# An antibody Fv against the RNA-binding protein KhpA

The binder covered a largely acidic surface of KhpA, an RNA-binding protein from Candidatus Beckwithbacteria bacterium. The site comprised the first helix, a neighbouring strand and the loop that follows it.

Target sequence: MQELLHYILEGIVDHPEDIEIRGNESEFGFINLEVKVNPEDMGKVIGKRGQTIGAIRKLLRVKAIKLGKRFQLTLLDEQQKD

Starting Fv: VH: QVQLVQSGAEVKKPGSSVKVSCKASGGFGSYTAISWVRQAPGQGLEWMGWILPKKGRTNYAQKFQGRVIITADESSNTAYMELNSLKSEDTAVYYCAKHQEWIIIGREIYFNGALGIWGQGTMVTVSS VL: DIVLTQTPLSLPVSLGDQASISCRSSQSVLHSDGNNYLHWYLQKPGQSPKLLIYKASNRASGVPDRFSGSGSGTDFTLKISRVEAEDLGVYFCSQSDYGGRQTFGAGTKLELK

A model of the two together, with the target as the first chain:
């Protein structure tokens, strides 16, 4: 899942060097994924009305089902972290 | 529930080697990192190194560089720590532990989280 | 090269006491992501270490709320509001870096008076 996410993001952002993905797996097999991208790329990753990030989540869900895993994906807003 | 189960206690002579196993009941994820940490009797904890089983990458503490070899077998979901040229000072309990978190920045993989799950420990005694 | 200094090395208590353990780092453990990568473990007699607190103040799963962590940069504290018999053992602080390297303090033994 994480490799698929990284591959997709590399293909759509202008600043792939600024991609940050944090992941952890709970004791119960839940995978928490947090993504940070360059602020200039936020719109590309979210997409119009969230369509792009929604598509990314759908693809990851298909992969997660194959692996027998559950996950959540959070896109971190750099501007809110000041 | 994820568990790390280690091989049994060993008694070794100085100059020999020991290889301790650590089986992950839930298997290895793509970015799962396993560290090895030892504790001499009555002493503190000492980090020895880590492995990324799915990536085959390792990192060793400078003190153990050249004496420790950390490996993994993906088919058996088992990590191994081999310590060579044993001395009496290597008498310790050896733990494997799973890193809580991974981070990808650009194309690089990092593991800066705590050790969230620990094996039960393997006593290695080095005596003549 | 980070050295973690724990004080005290031994902390005698009575059950029900508040306990406070200090960990001081030779260098800041505050990373560029805004997190302090300072962790606390409890090792009960005859057992493996167990994670209590990660990133200075976050309780690990199943850890009672009588345990709290605080601090930033170089100075950190673990507090136990009311010590219970199951809390006895050795407490270690630890730091981690992006390379996955772990450094441990020498430990603080929490024991009955």
């Amino acid at each position: 899942m994480q490799e698929l996410l990284h591959y997709i993001l590399e293909g759509i952002v202008d600043h792939p060097e600024d991609i940050e993905i944090r992941g952890n797996e709970s004791e119960f097999g839940f995978i928490n994924l947090e993504v940070k991208v360059n602020p200039e790329d936020m719109g590309k990753v979210i997409g119009k009305r969230g369509q792009t990030i929604g598509a990314i989540r759908k693809l990851l869900r298909v992969k997660a089902i194959k692996l027998g895993k559950r996950f959540q994906l959070t896109l971190l807003d750099e501007q809110q972290k000041d | 529930q994820v568990q790390l189960v280690q091989s049994g206690a060993e008694v070794k002579k100085p100059g020999s080697s020991v290889k301790v196993s650590c089986k992950a009941s839930g298997g290895f994820g793509s970015y799962t990192a396993i560290s090895w940490v030892r504790q001499a009797p009555g002493q503190g904890l000492e980090w020895m190194g880590w492995i990324l089983p799915k990536k085959g990458r390792t990192n060793y503490a400078q003190k153990f560089q050249g004496r420790v070899i950390i490996t993994a077998d993906e088919s058996s979901n088992t990590a191994y720590m081999e310590l060579n040229s044993l001395k009496s000072e290597d008498t310790a309990v050896y733990y494997c532990a799973k890193h809580q978190e991974w981070i990808i920045i650009g194309r690089e993989i990092y593991f800066n989280g705590a050790l969230g799950i620990w094996g039960q420990g393997t006593m290695v005694t080095v005596s003549s | 090269d980070i050295v973690l200094t724990q004080t005290p090395l031994s902390l005698p208590v009575s059950l029900g006491d508040q306990a406070s353990i200090s960990c001081r780092s030779s260098q800041s453990v505050l990373h560029s992501d805004g997190n302090n990568y300072l962790h606390w473990y409890l090792q009960k007699p005859g057992q493996s270490p167990k994670l209590l607190i990660y990133k200075a103040s976050n309780r690990a799963s199943g850890v009672p709320d009588r345990f709290s962590g605080s601090g930033s940069g170089t100075d950190f504290t673990l507090k136990i509001s009311r010590v219970e018999a199951e809390d006895l053992g050795v407490y270690f602080c630890s730091q981690s870096d992006y390379g996955g390297r772990q450094t441990f303090g020498a430990g603080t033994k929490l024991e009955l008076k």

All structures and binding effects described here were computed, not observed. Numbering is sequential along each chain and follows no antibody scheme.

In the starting design, CDR-H3 ran along the strand, with heavy-chain W102, I104 and G106 making backbone hydrogen bonds to target G23, I21 and I19, respectively. Heavy-chain Y31, K55 and R107 met the helix, while light-chain D33 and Y37 held target R22. Each candidate was made from and compared with the reference, meaning the best design up to that point.

## The strand edge and the first helix

Heavy-chain G106T was predicted to bind worse than the starting design. The glycine had used its backbone to hydrogen-bond with target H6 and I19, and the threonine candidate could not be placed reliably. A branched side chain may not fit the space or backbone shape available here.

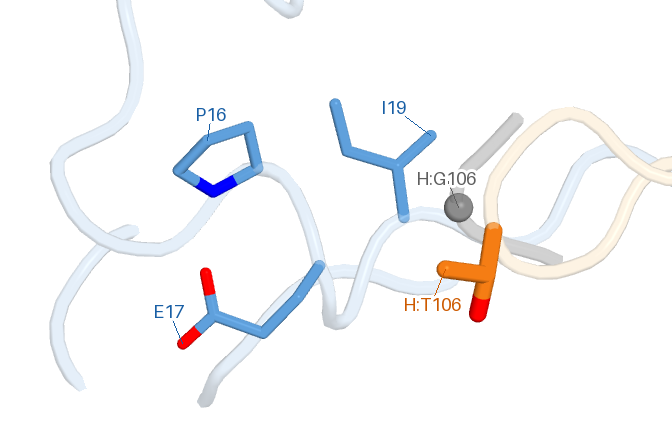
Heavy-chain G106T beside target P16, E17 and I19, with the old side chain in gray, the new in orange and target residues in blue. Only one of the repeated predictions is pictured each time, with dashes for its possible hydrogen bonds; the text follows the consensus of the predictions, so the two can differ.

Heavy-chain K55L, in CDR-H2, left predicted binding about the same and was not kept. Leucine gave up the salt bridge to target E3 without finding a lasting partner, and heavy-chain I104 lost its packing against target H6. The bridge seemed to contribute little, as is common for ion pairs exposed to water.

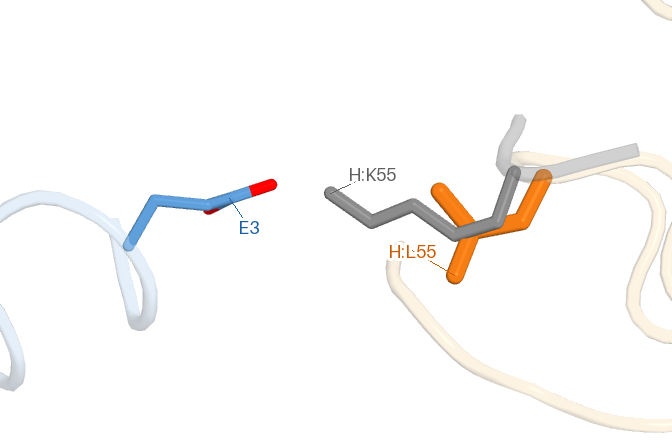
Heavy-chain K55L near target E3.

The candidate carrying heavy-chain I104V/G106P was predicted to bind worse. Both original residues had hydrogen-bonded to the target backbone, with I104 also resting against target H6, and no dependable arrangement emerged after the changes. Valine is shorter, while proline restricts the backbone and lacks an amide hydrogen, so either could have disturbed the pairing.

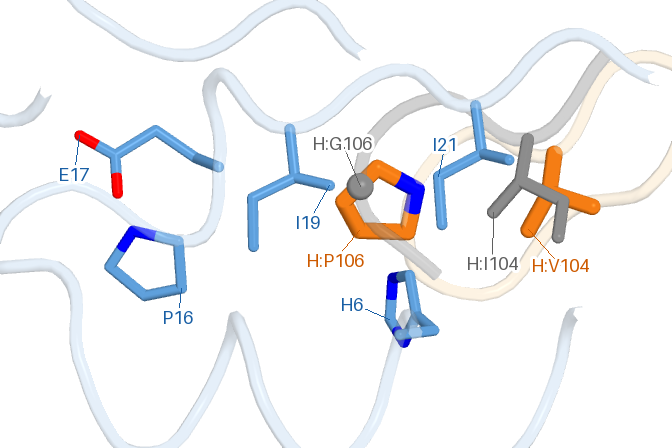
Heavy-chain I104V/G106P with target H6, I19 and I21.

With heavy-chain Y31W/K98R, predicted binding was essentially unchanged, and the starting design remained the reference. Tryptophan covered target Q2 and E3 as tyrosine had. Arginine turned a glancing contact with target E25 into a salt bridge and a hydrogen bond to its backbone, but these additions brought the pair no evident benefit.

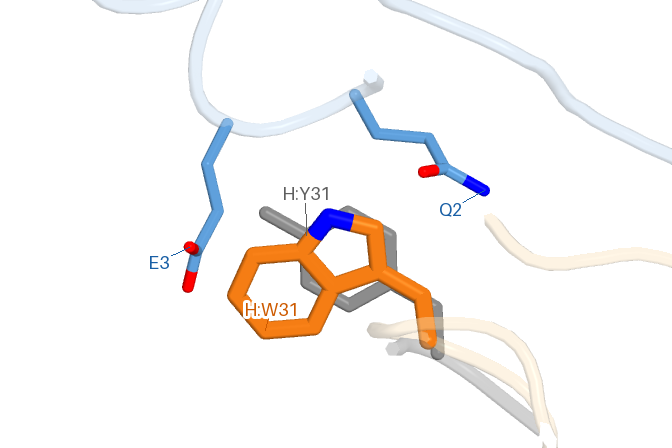
Heavy-chain Y31W against target Q2 and E3.

## The light chain at target R22

Light-chain D33Y, in CDR-L1, was predicted to bind worse. It removed the salt bridge to target R22, and the binder's position became uncertain. The lost charge was a plausible cause, though the bulk of the ring may also have mattered.

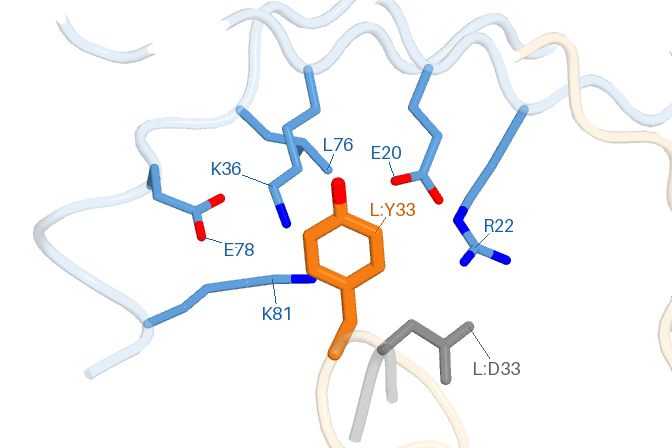
Light-chain D33Y, superimposed on the reference complex, near target E20, R22, K36 and L76.

Combining heavy-chain Y31G with light-chain D33N also gave weaker predicted binding. Glycine removed the ring that had covered target Q2 and E3, while asparagine kept the size of aspartate without its charge opposite target R22. No reliable complex was obtained, and the two effects could not be separated.

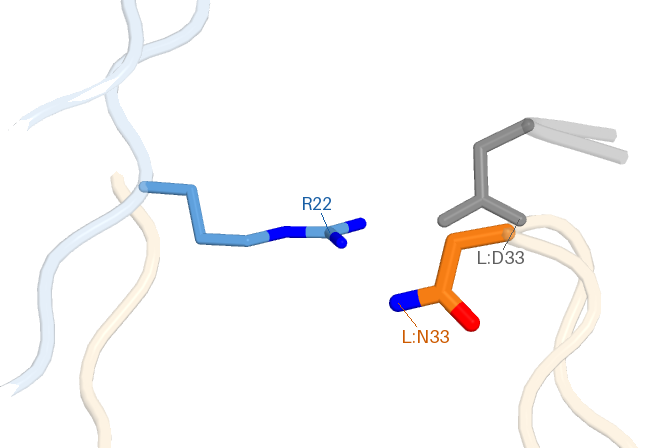
Light-chain D33N beside target R22.

Heavy-chain G106E with light-chain D33L was likewise predicted to bind worse. This candidate added a side chain at the glycine bonded to target H6 and I19, and left target R22 facing a nonpolar residue. Its placement was too doubtful to interpret, and either change could have been responsible.

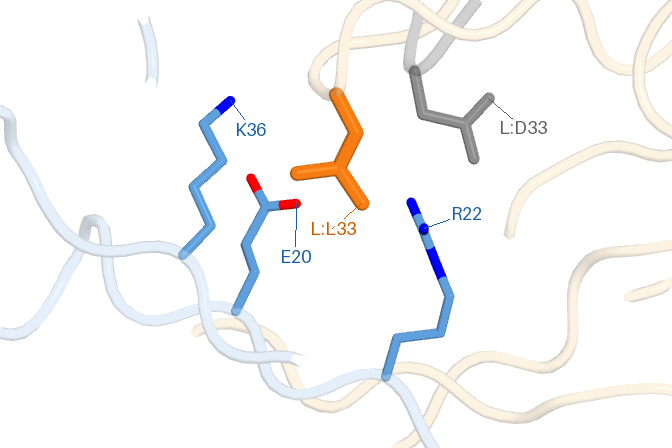
Light-chain D33L with target E20, R22 and K36.

## CDR-H3 and the start of the helix

Heavy-chain W102F/I105R was predicted to bind better and became the reference. Phenylalanine retained the packing against target Q2 and G23 and the backbone bond to G23, but no longer reached target L33. Arginine replaced isoleucine's packing against target E20 with marginal contacts to E17, I19 and E20. A positive charge may suit this acidic patch, but the contacts did not clearly explain the gain, and neither change was tested alone.

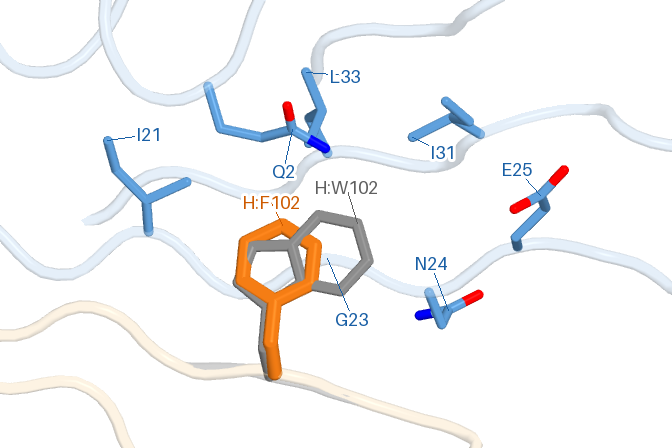
Heavy-chain W102F among target Q2, I21, G23 and L33.

Adding heavy-chain S30D, in CDR-H1, gave a candidate predicted to bind far better, and the change was carried forward. Serine had only grazed target Q2. Aspartate hydrogen-bonded to the backbone of target M1, Q2 and E3 and packed against the latter two. It probably capped the helix, whose first turn exposes amide groups that favor a carboxylate, and this apparently outweighed repulsion from nearby E3. Heavy-chain F102 also gained packing against target I21, and heavy-chain R105 against target E20.

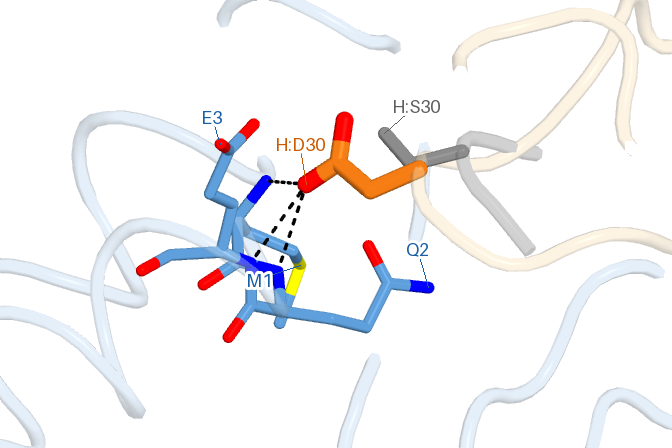
Heavy-chain S30D at target M1, Q2 and E3.

Heavy-chain F102M was predicted to bind far worse than this new reference. Methionine kept the backbone bond to target G23 but lost the ring's packing against Q2, I21 and G23. Although heavy-chain I104 picked up target Q2, heavy-chain D30 lost its bonds to target Q2 and E3, and heavy-chain R105 its packing against target E20. A rigid aromatic ring may brace this region in a way that a flexible chain cannot.

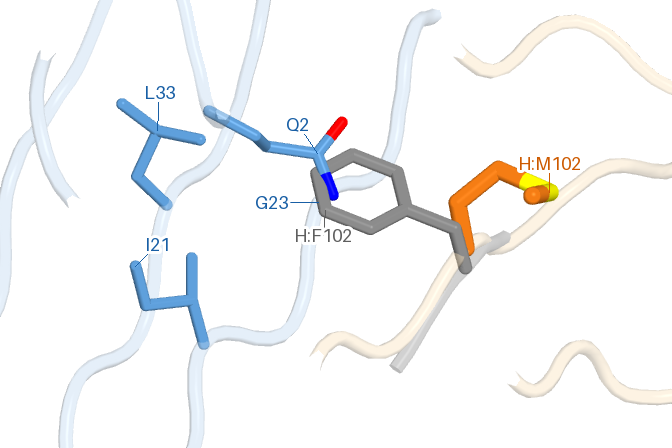
Heavy-chain F102M with target Q2, I21, G23 and L33.

Predicted binding was also far worse for heavy-chain Y31I with light-chain D33Y. Isoleucine kept contact with target Q2 but not E3, and heavy-chain D30 again lost its bonds to both. The light-chain tyrosine exchanged the salt bridge for packing against target E20, R22 and L76. New contacts from heavy-chain I104 to target Q2 and light-chain S61 to target E27 did not compensate. Both the disturbed cap and the missing bridge may have contributed.

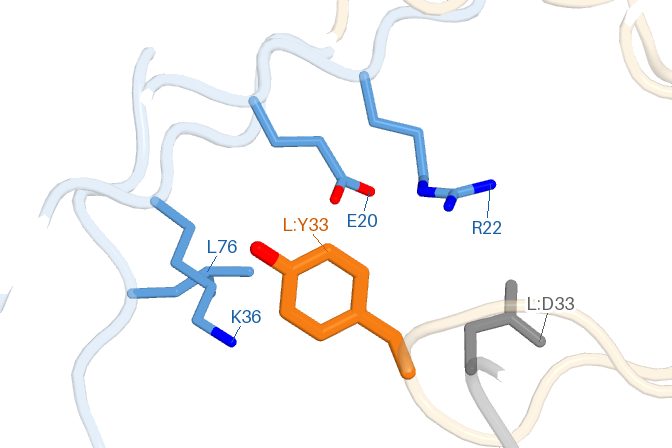
Light-chain D33Y near target E20, R22, K36 and L76.

## The middle of the strand and the loop beyond

The heavy-chain I103L/I104L candidate was predicted to bind better and took over as the reference. Its contacts matched the old ones: L103 lay against target R22, while L104 met target H6 and I21 and kept the backbone bond to I21. Moving the side-chain branch away from the backbone may have eased the fit, though the contacts themselves offered no explanation.

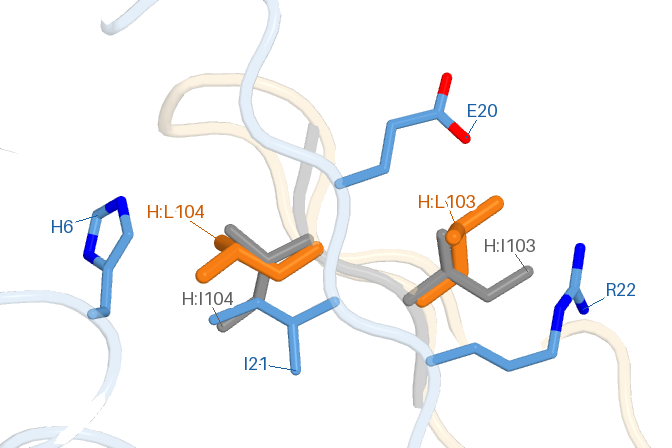
Heavy-chain I103L/I104L along target H6, E20, I21 and R22.

Heavy-chain N112Q with light-chain S61Y made no appreciable difference to predicted binding and was not retained. Glutamine, like asparagine, only brushed target R22. The tyrosine, in CDR-L2, settled against target F28, where serine had merely skirted E27 and F28.

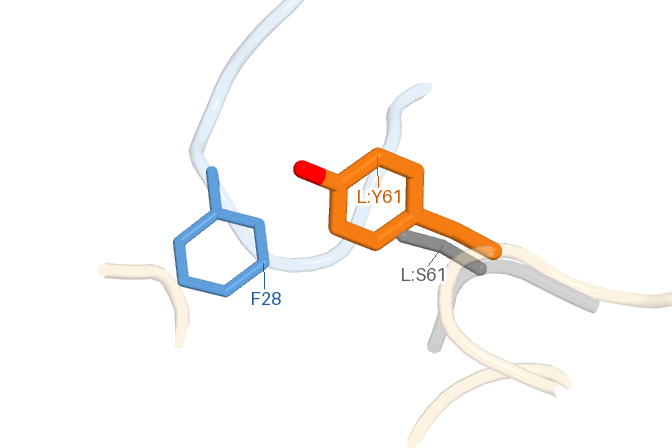
Light-chain S61Y beside target F28.

Heavy-chain L103D was predicted to bind far worse. Leucine had packed against target R22, and with aspartate no trustworthy placement was found, despite the opposite charges. Since both isoleucine and leucine served here, the position probably needed nonpolar bulk against the arginine's long side chain. Aspartate also tends to disfavor strand conformations.

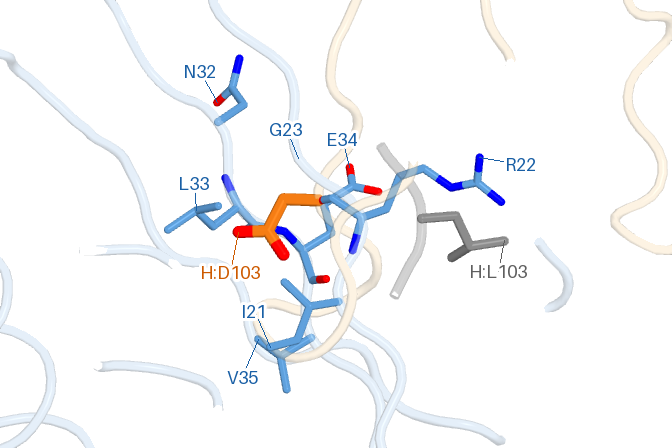
Heavy-chain L103D, superimposed on the reference complex, near target I21, R22, G23 and E34.

On its own, light-chain S61Y was predicted to bind about as well as the reference, which stayed in place. The ring again replaced faint loop contacts with packing against target F28, suggesting that extra contact at this rim was worth little.

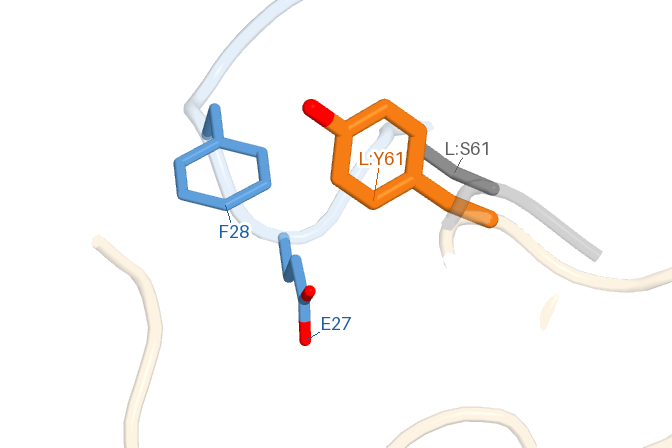
Light-chain S61Y with target E27 and F28.

Light-chain S61Y/Y98E also left predicted binding level and was not adopted. The new tyrosine met target F28 as before, while position 98, in CDR-L3, made no consistent target contact as either tyrosine or glutamate.

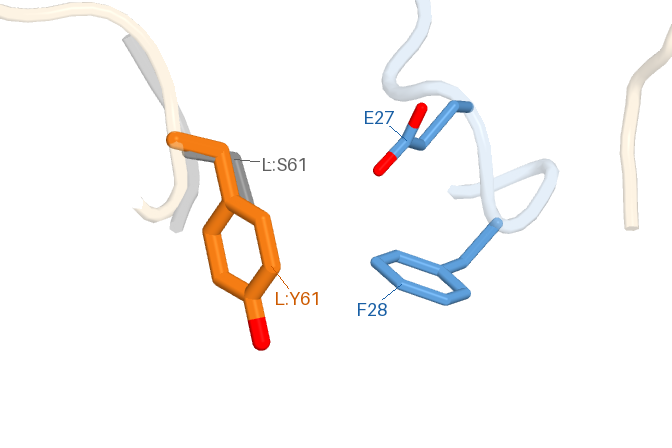
Light-chain S61Y, from the S61Y/Y98E candidate, near target E27 and F28.

## The interface as a whole

The best design carried heavy-chain S30D/W102F/I103L/I104L/I105R with the light chain unchanged. It was predicted to bind far better than the start, and its interface was modelled with confidence.

Final Fv: VH: QVQLVQSGAEVKKPGSSVKVSCKASGGFGDYTAISWVRQAPGQGLEWMGWILPKKGRTNYAQKFQGRVIITADESSNTAYMELNSLKSEDTAVYYCAKHQEFLLRGREIYFNGALGIWGQGTMVTVSS VL: DIVLTQTPLSLPVSLGDQASISCRSSQSVLHSDGNNYLHWYLQKPGQSPKLLIYKASNRASGVPDRFSGSGSGTDFTLKISRVEAEDLGVYFCSQSDYGGRQTFGAGTKLELK

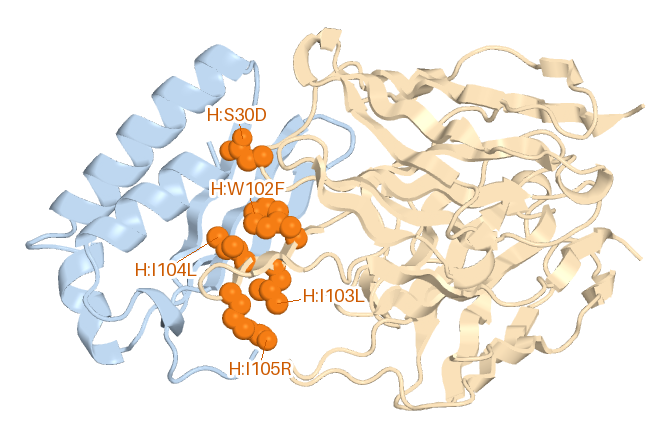
The final complex, with the target in pale blue, the binder in pale orange and the changed side chains as orange spheres.

The predictions favored a CDR-H3 paired backbone to backbone with target I19, I21 and G23. On the heavy chain, that meant an aromatic ring at 102, aliphatic side chains at 103 and 104, preferably the leucine pair, and glycine at 106. The clearest single gain came from heavy-chain D30 at the start of the helix, beside an aromatic residue at 31.

Complementary charges surrounded this core in the final model. Heavy-chain K98, R105 and R107 bridged to target E25, E20 and E10, respectively, and both heavy-chain E101 and light-chain D33 bridged to target R22.

The predictions argued against replacing light-chain D33 or heavy-chain G106, and against methionine at heavy-chain 102 or aspartate at 103. They were largely indifferent to the heavy-chain K55 salt bridge and to added packing against target F28.